The target is the ribonuclease VapC from Bdellovibrio sp.

Target sequence: MVVDSSVWIELLSGGPLQSRCQTAIQRQTLRVPTLVLFEVYRKLKGKISEDMAMEAVAALSRYEVLDLTREVAMLAGDFSLEYQLGMADAMVLAHARHLNDVLLTLDNDFRSLPGAVLISP

Starting nanobody, numbered sequentially along its chain: QVKLQESGGGLVQPGESLTLSCAVSVRNGSAKAMGWYRQAPGKQREMVASIVGNDYTNYLDSVKGRFTVSRDNTKNTVKLQMNSLKPEDTAIYYCNALVIDPFLPELYWGQGTQVTVSS

Predicted complex (target, then binder):
């Protein structure tokens, strides 16, 4: 599964859905787009500390890290138009679709979109 | 590989205080986040408080101002100070810890300690 930054941030920042995030990723093959590494680093550095942000990125980089290819970028452009998604959301969905995988997310913008699994309260 | 041991639970009267403690033993490294969940009979487990790094804290709305989470950075110990206890705080309280080094991020749980506030 491709894991959105919202899931990682909730898990790593000790948010109220931390336990549900852990359960959803447990015993799964996980993939991490480089965009997600950017978002996790930026958010944790701003909210918590640089040390926590660096440790988080190091840990997440042990999963399969996905580079943005031309094929995925073009697919993301199509999804942005079709689903009225912002660039970041369209890119993570495109990574998941390109691999015939699911996108795991807390972000309500993905509700009812094909290939997205939403964690909600 | 990772051990969590809660202590400090018990039976108290409304308005009284308890301090829960949890010792986290990690063979290599330390817990990066620690916290407390609770589960009342017939209810879902809910987060009560968490602390990440030195001082980034989260609280359940119903316990804000009454409960305080803290950690001893040198001992991998997390504490929950529970003041102004109410019958609705009656639950099994579970310690947890997030360990992210040297392996993949994983959340570990203690066995729980009972807190009972008589009505």
């Amino acid at each position: 599964m491709v894991v959105d930054s919202s899931v990682w941030i909730e898990l790593l920042s000790g948010g109220p859905l931390q336990s549900r995030c852990q359960t959803a990723i447990q015993r799964q093959t996980l993939r991490v787009p480089t965009l997600v590494l950017f978002e996790v680093y930026r958010k944790l550095k701003g909210k918590i500390s640089e040390d926590m942000a660096m440790e988080a990125v190091a840990a997440l980089s042990r999963y399969e890290v996905l580079d943005l290819t031309r094929e995925v970028a073009m697919l993301a452009g199509d999804f942005s138009l079709e689903y009225q998604l912002g660039m970041a959301d369209a890119m993570v969905l495109a990574h998941a679709r390109h691999l015939n995988d699911v996108l795991l997310t807390l972000d309500n913008d993905f509700r009812s979109l094909p290939g997205a699994v939403l964690i909600s309260p | 590989q990772v051990k969590l041991q809660e202590s400090g639970g018990g039976l108290v009267q409304p308005g009284e205080s308890l301090t829960l403690s949890c010792a986290v033993s990690v063979r290599n490294g330390s817990a990066k986040a620690m916290g407390w969940y609770r589960q009342a009979p017939g209810k879902q487990r809910e987060m009560v408080a968490s602390i990440v790094g030195n001082d980034y804290t989260n609280y359940l709305d119903s316990v804000k101002g009454r409960f305080t989470v803290s950690r001893d950075n040198t001992k991998n110990t997390v504490k929950l100070q529970m003041n102004s206890l109410k019958p609705e705080d009656t639950a099994i309280y579970y310690c947890n810890a997030l360990v992210i080094d040297p392996f993949l991020p994983e959340l570990y749980w203690g066995q729980g300690t009972q807190v009972t506030v008589s009505s």

All structures and binding effects here are computed rather than measured, so they may be mistaken.

## Mutant 1: positions 50, 101 and 104

Should we change the binder's serine 50 to proline, aspartate 101 to asparagine and leucine 104 to glutamate, recognition of the target is predicted to deteriorate sharply. Ser50, in the CDR2 loop, hydrogen-bonds to the backbone of target Gly14, which proline has no hydroxyl to do. In CDR3, Leu104 rests against target Tyr63, while Asp101 only grazes Arg62. The mutant has no reliable bound structure, and the starting design remains the baseline.

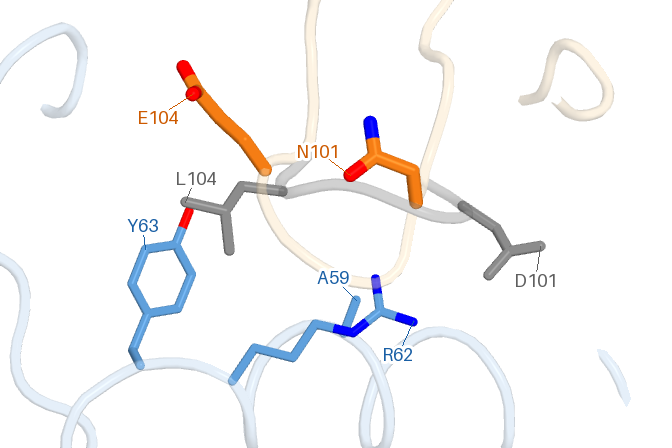
Leucine 104 to glutamate and aspartate 101 to asparagine on the baseline pose, with old side chains gray, new ones orange, and target Ala59, Arg62 and Tyr63 blue. Only one of the repeated predictions is pictured each time, with dashes for its possible hydrogen bonds; the discussion ignores those that don't recur across predictions.

## Mutant 2: positions 56 and 107

With tyrosine 56 to aspartate and leucine 107 to valine, the binder's predicted engagement with the target fades drastically. Tyr56 in CDR2 lies against target Lys47 and Ile48 and hydrogen-bonds to the lysine. Leu107 in CDR3 leans on target Gln18 and Gln22. The shorter replacements may fall short of these partners, though no dependable pose emerges to check.

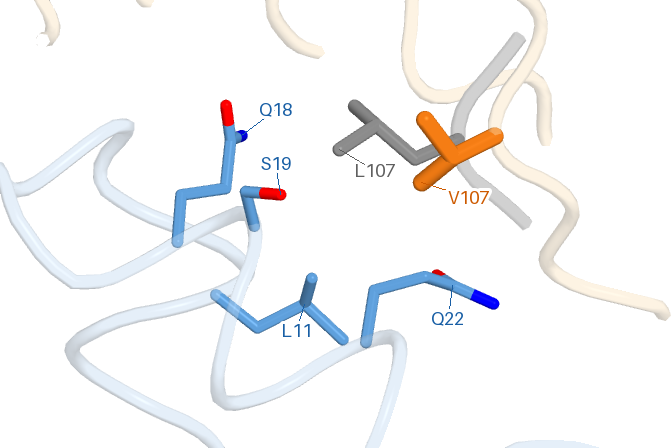
Leucine 107 to valine, overlaid on the baseline pose near target Gln18, Ser19 and Gln22.

## Mutant 3: positions 52, 98 and 104

Once valine 52 to asparagine, leucine 98 to tryptophan and leucine 104 to valine are introduced, the modelled interaction weakens greatly. In the baseline, Val52 touches target Ser13 and Ile48, Leu98 in CDR3 meets target Leu11 and Leu12, and Leu104 meets target Tyr63. Added polarity at 52 or a bulky ring at 98 could spoil this mostly hydrophobic fit, but the mutant cannot be placed with confidence.

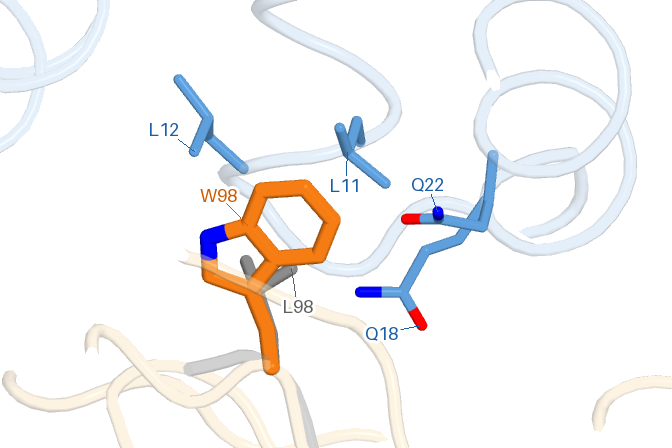
Leucine 98 to tryptophan, overlaid on the baseline pose near target Leu11 and Leu12.

## Mutant 4: positions 98 and 105

The way I see it, leucine 98 to phenylalanine with proline 105 to isoleucine is a large predicted loss for binding. Both substitutions enlarge CDR3 side chains already in contact: Leu98 with target Leu11 and Leu12, and Pro105 with target Trp8. Crowding is plausible, but there is no trustworthy pose and neither change is tested alone.

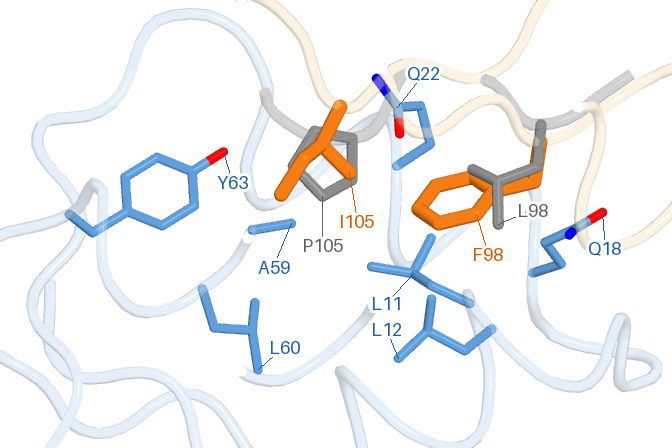
Proline 105 to isoleucine and leucine 98 to phenylalanine, with target Leu11, Leu12, Ala59 and Leu60.

## Mutant 5: positions 52 and 107

Should we change valine 52 to isoleucine and leucine 107 to phenylalanine, recognition is expected to deteriorate severely. Both positions stay hydrophobic, yet no convincing complex results. Val52 beside target Ser13 and Ile48, or Leu107 beside target Gln18 and Gln22, may have little room to grow.

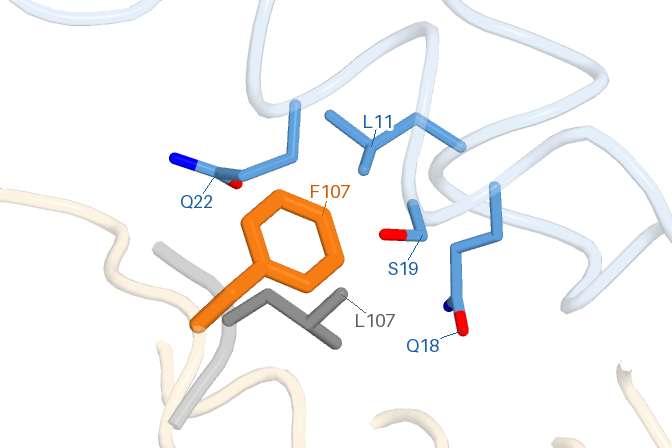
Leucine 107 to phenylalanine, overlaid on the baseline pose near target Gln18 and Gln22.

## Mutant 6: positions 50, 56 and 96

With serine 50 to leucine, tyrosine 56 to alanine and asparagine 96 to leucine, computed engagement fades steeply. The binder gives up the hydroxyl that bonds to target Gly14 and the ring that covers target Lys47 and Ile48. Those losses seem likelier causes than replacing Asn96 in CDR3, which only brushes target Gln18, but the new contacts are too uncertain to read.

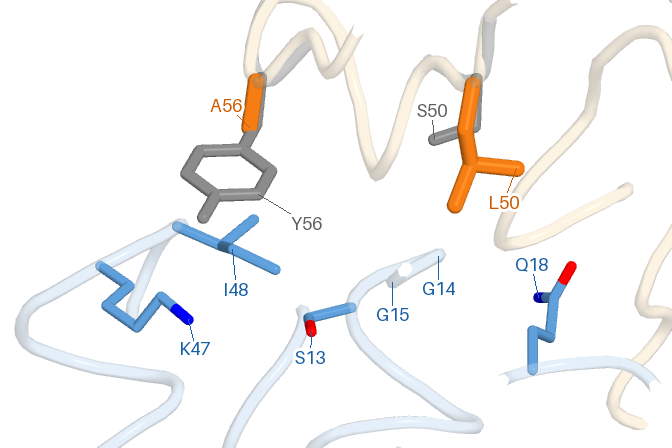
Serine 50 to leucine and tyrosine 56 to alanine, overlaid on the baseline pose near target Gly14, Lys47 and Ile48.

## Mutant 7: positions 50, 56 and 104

Once serine 50 to lysine, tyrosine 56 to phenylalanine and leucine 104 to isoleucine are introduced, the predicted interaction weakens dramatically, leaving no credible pose. Phenylalanine lacks the hydroxyl for bonding to target Lys47, and isoleucine reshapes the side chain facing target Tyr63. The harshest change is probably the long, charged lysine where a small serine fits against target Gly14.

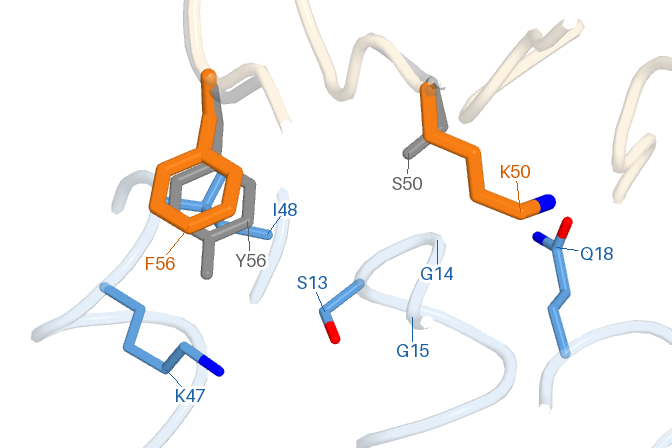
Tyrosine 56 to phenylalanine and serine 50 to lysine, overlaid on the baseline pose near target Gly14, Lys47 and Ile48.

## Mutant 8: positions 52, 56 and 103

As I read it, combining valine 52 to glycine, tyrosine 56 to isoleucine and phenylalanine 103 to leucine is a loss for predicted binding. The nanobody docks differently. Positions 52 and 56 leave target Ile48 and merely skim Asp51, while position 103 trades a faint touch on target Arg62 for a backbone hydrogen bond to Tyr63. The original CDR2 side chains may help hold the binder's orientation.

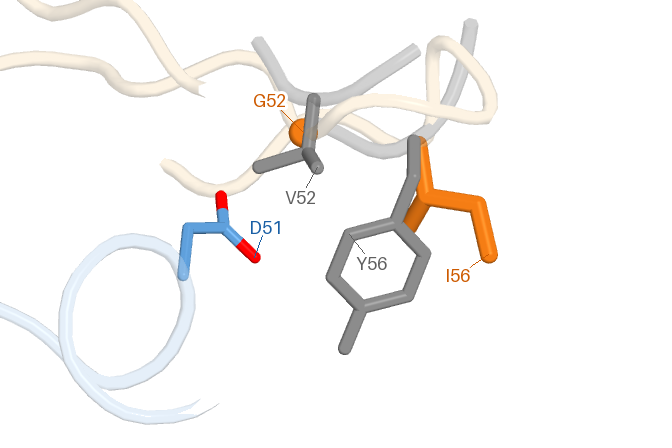
Valine 52 to glycine and tyrosine 56 to isoleucine near target Asp51, with the old binder laid onto the new pose.

## Mutant 9: positions 105 and 106

Should we change proline 105 to isoleucine and glutamate 106 to arginine, recognition is predicted to improve. Where Pro105 touches target Trp8, Ile105 settles against Leu12 and Ala59, nonpolar helix residues that suit a branched hydrocarbon. Binder Leu104 loses its contact with target Tyr63, and position 106 only grazes target Gln22 either way.

The new packing is the more visible explanation, although the charge reversal may contribute. The result also casts suspicion on Phe98 in mutant 4. Both substitutions enter the baseline.

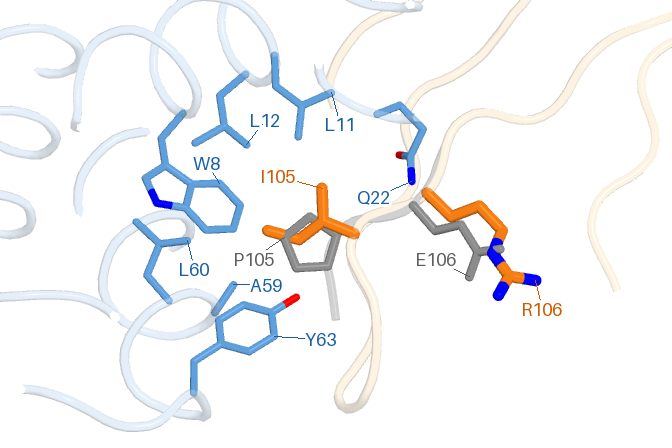
Proline 105 to isoleucine and glutamate 106 to arginine, with target Trp8, Leu12, Gln22 and Ala59.

## Mutant 10: positions 102, 105 and 107

With proline 102 to serine, isoleucine 105 to glutamine and leucine 107 to arginine, modelled engagement fades sharply, and no clear docking survives. Glutamine brings a polar amide to the position facing target Leu12 and Ala59, and arginine adds charge where Leu107 lies along target Gln18, Ser19 and Gln22. Pro102 hardly reaches target Arg62, but losing it could loosen the loop.

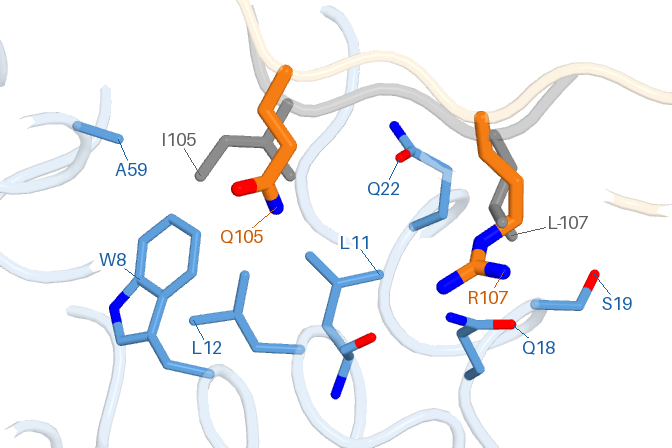
Isoleucine 105 to glutamine and leucine 107 to arginine, overlaid on the baseline pose near target Leu12, Gln22 and Ala59.

## Mutant 11: positions 54 and 98

Once asparagine 54 to lysine and leucine 98 to phenylalanine are introduced, the computed interaction weakens greatly. Position 54 in CDR2 has no lasting target contact in either form, and Phe98 meets target Leu11 and Leu12 just as leucine does. The contacts do not explain the drop, though every mutant so far with a ring at 98 has fared badly.

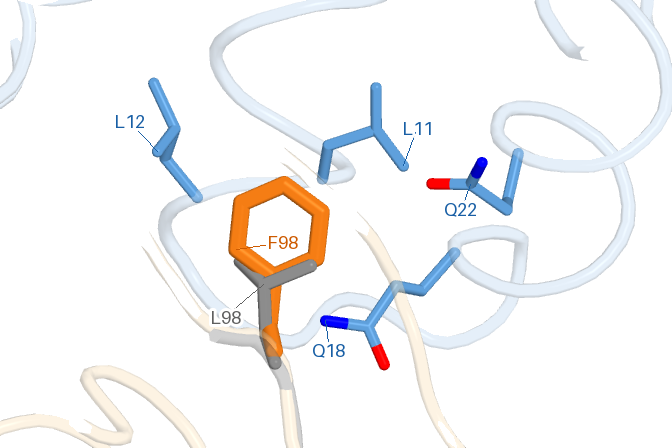
Leucine 98 to phenylalanine, with target Leu11 and Leu12.

## Mutant 12: positions 96 and 105

To my eye, asparagine 96 to aspartate with isoleucine 105 to threonine is a heavy loss for predicted binding. Threonine offers less hydrophobic surface to target Leu12 and Ala59, and aspartate puts a charge near target Gln18, which Asn96 only skims. Either could be costly, and there is no reliable structure to consult.

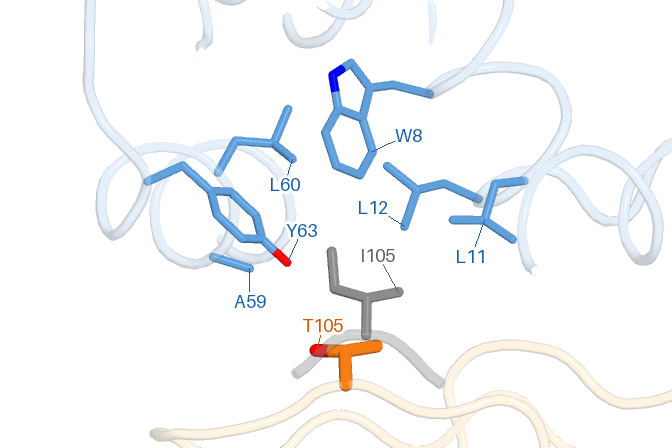
Isoleucine 105 to threonine, overlaid on the baseline pose near target Leu12, Ala59 and Leu60.

## Mutant 13: positions 54, 100 and 104

Should we change asparagine 54 to lysine, isoleucine 100 to phenylalanine and leucine 104 to glutamate, recognition is expected to improve. The baseline's Ile100 scarcely reaches target Leu12 and Ala59, whereas Phe100 nestles among Leu12, Met52, Glu55, Ala56 and Ala59. Lys54 makes no steady contact, Glu104 picks up a faint one with target Tyr63, and binder Ile105 gains a backbone hydrogen bond to that tyrosine.

A broad ring filling a largely nonpolar hollow is the likeliest reason, though it is not isolated here. All three substitutions join the baseline. Lys54 and Glu104 both appeared in earlier losses, which shows how risky it is to judge a substitution by its company.

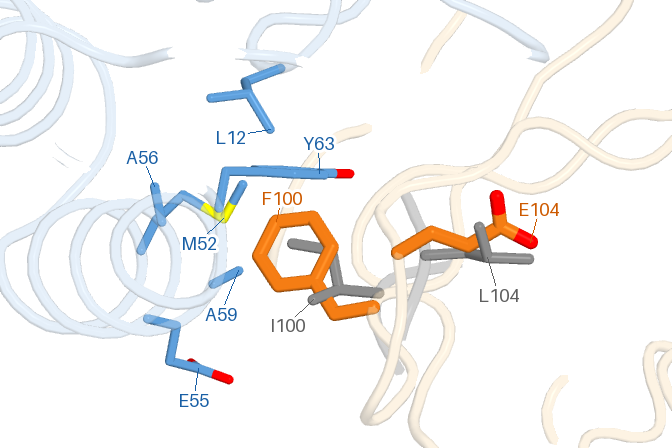
Isoleucine 100 to phenylalanine and leucine 104 to glutamate, with target Leu12, Met52, Ala56, Ala59 and Tyr63.

## Mutant 14: positions 32 and 107

With lysine 32 to arginine and leucine 107 to threonine, predicted engagement fades. Arg32 in CDR1 preserves lysine's contact with target Met52 and its salt bridge to Glu55. Thr107 keeps target Gln18 and Gln22 but loses Ser19, while the binder's framework Tyr37 gains a hydrogen bond to target Gln18. Thinner packing at 107 may outweigh that extra bond.

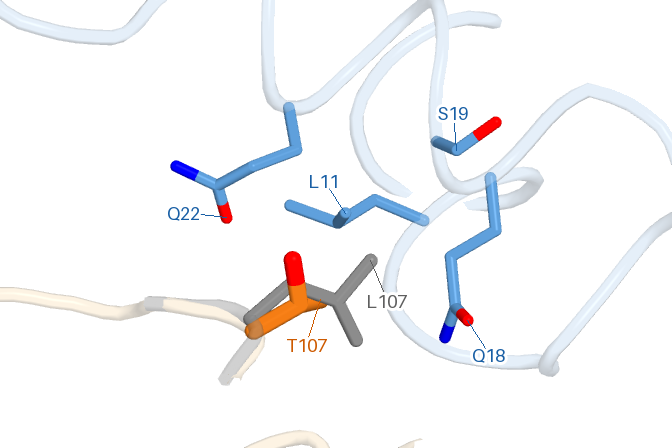
Leucine 107 to threonine, with target Gln18, Ser19 and Gln22.

## Mutant 15: positions 50 and 56

Once serine 50 to glutamate and tyrosine 56 to leucine are introduced, the modelled interaction weakens severely, and the binder's placement becomes uncertain. Glutamate is larger than serine and cannot donate a side-chain hydrogen bond to the backbone of target Gly14. Leucine probably also covers target Lys47 and Ile48 less well than a flat ring.

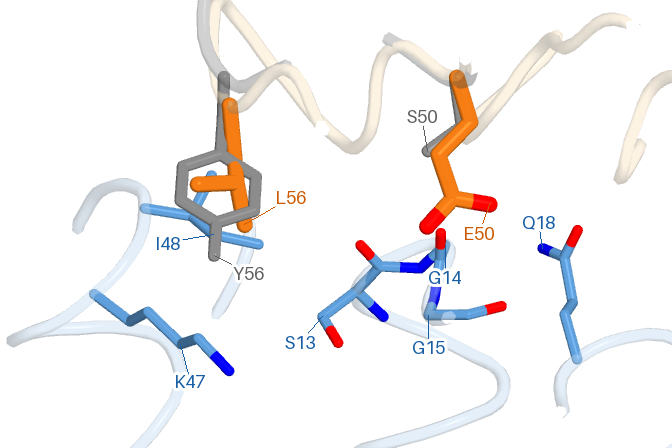
Serine 50 to glutamate and tyrosine 56 to leucine, overlaid on the baseline pose near target Gly14, Lys47 and Ile48.

## Mutant 16: positions 58 and 98

The way I see it, asparagine 58 to glutamine with leucine 98 to lysine is a major predicted loss for binding. Asn58 in CDR2 hydrogen-bonds to the backbone of target Ser13 and Gly14, and an extra carbon could misalign its amide. Lysine would bring charge against target Leu11 and Leu12. Without a dependable pose, both explanations remain guesses.

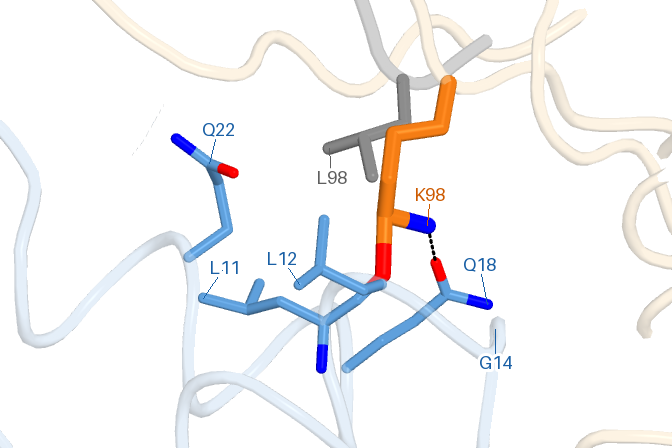
Leucine 98 to lysine, with target Leu11, Leu12 and Gly14.

## Mutant 17: positions 50 and 107

Should we change serine 50 to glutamine and leucine 107 to alanine, computed recognition deteriorates drastically, with no convincing complex. Glutamine can donate hydrogen bonds but may be too long for the space beside target Gly14. Alanine removes most of the side chain that lies along target Gln18, Ser19 and Gln22.

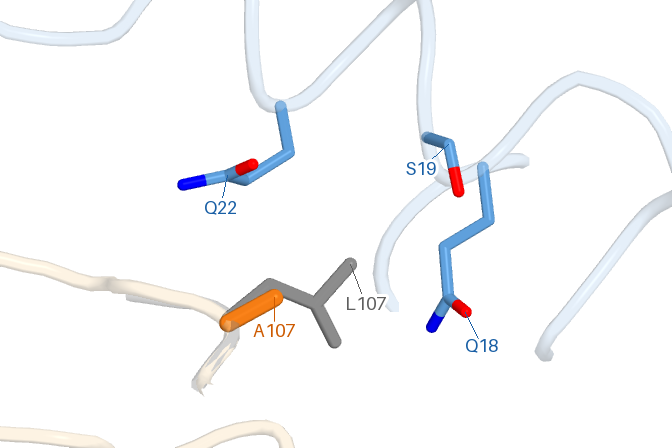
Leucine 107 to alanine, with target Gln18, Ser19 and Gln22.

## Mutant 18: positions 103 and 105

With phenylalanine 103 to aspartate and isoleucine 105 to phenylalanine, engagement is expected to fade. Position 103 still only brushes target Arg62 and Tyr63. Phe105 keeps target Leu12, Ala59 and Leu60 and adds Trp8 and Leu11, but drops the backbone bond to Tyr63.

Elsewhere, Lys32 loses packing against target Glu55, Phe100 loses target Ala56, and Tyr37 loses its hydrogen bond to target Ser19. The larger ring may win local contact by nudging the rest of the binder out of place.

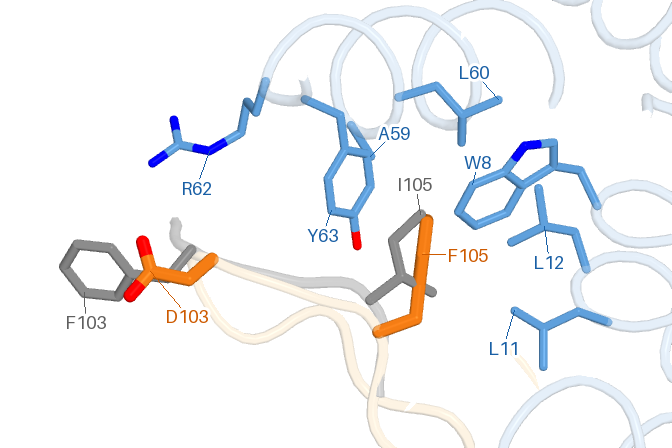
Isoleucine 105 to phenylalanine and phenylalanine 103 to aspartate, with target Trp8, Leu11, Leu12, Arg62 and Tyr63.

## Mutant 19: positions 98, 100 and 106

Once leucine 98 to methionine, phenylalanine 100 to leucine and arginine 106 to threonine are introduced, the predicted interaction weakens. Met98 retains target Leu11 and Leu12, and position 106 stays marginal, but Leu100 keeps only target Glu55 among the ring's partners. Ile105 gains target Trp8 and Leu11, while the backbone bonds from Ile105 and Leu107 to target Tyr63 and Gln22 disappear. This fits the idea that Phe100 helps seat CDR3.

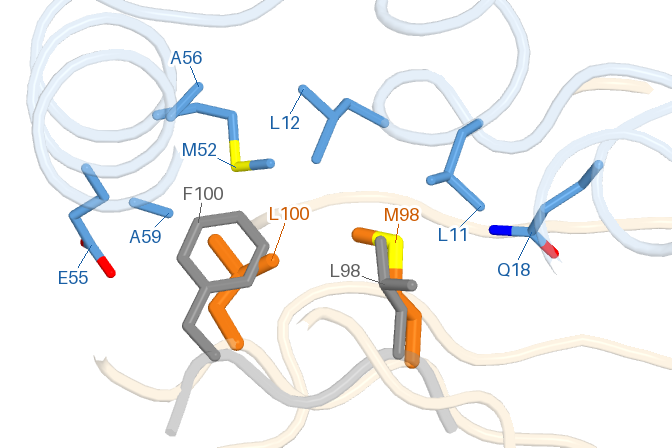
Phenylalanine 100 to leucine and leucine 98 to methionine, with target Leu11, Leu12, Met52, Glu55 and Ala59.

## What this target wants

The best design is mutant 13, with a confidently modelled interface and far better predicted binding than the start. It carries asparagine 54 to lysine, isoleucine 100 to phenylalanine, leucine 104 to glutamate, proline 105 to isoleucine and glutamate 106 to arginine.

Final sequence: QVKLQESGGGLVQPGESLTLSCAVSVRNGSAKAMGWYRQAPGKQREMVASIVGKDYTNYLDSVKGRFTVSRDNTKNTVKLQMNSLKPEDTAIYYCNALVFDPFEIRLYWGQGTQVTVSS

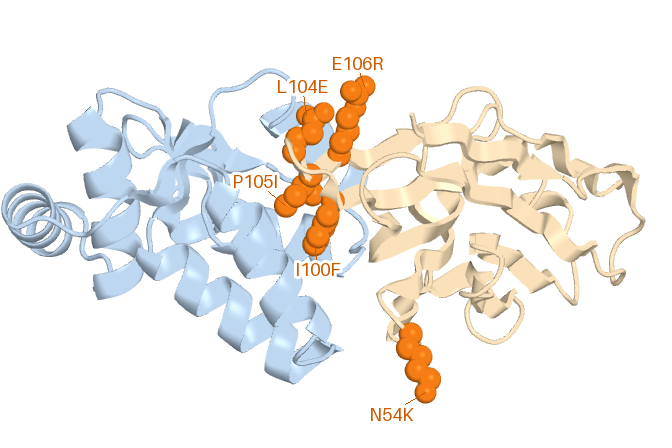
The final complex, with the target pale blue, the binder pale orange and the side chains that differ from the start as orange spheres.

The predictions favor a CDR3 with well-sized hydrophobic side chains against the target's helices. That means an aromatic Phe100 among target Leu12, Met52, Ala56 and Ala59, and a branched Ile105 against target Leu12, Ala59 and Leu60. Leucine suits both position 98, facing target Leu11 and Leu12, and position 107, along target Gln18, Ser19 and Gln22.

They also favor keeping the original CDR2 contacts: small, polar Ser50 and Asn58 bonding to the target backbone around Gly14, with Val52 and Tyr56 covering target Ile48. Lys32 supplies a salt bridge to target Glu55, and Pro102 a backbone bond to target Arg62. The framework residues Tyr37, Met47 and Trp109, never varied here, cover target Pro16 and Ser19.

Because every mutant combines substitutions, rules for single positions are inferences. Still, the predictions argue against replacing Ser50 or Tyr56, putting a ring or charge at 98, shrinking 100, making 105 polar or aromatic, and swapping Leu107 for something shorter or bulkier.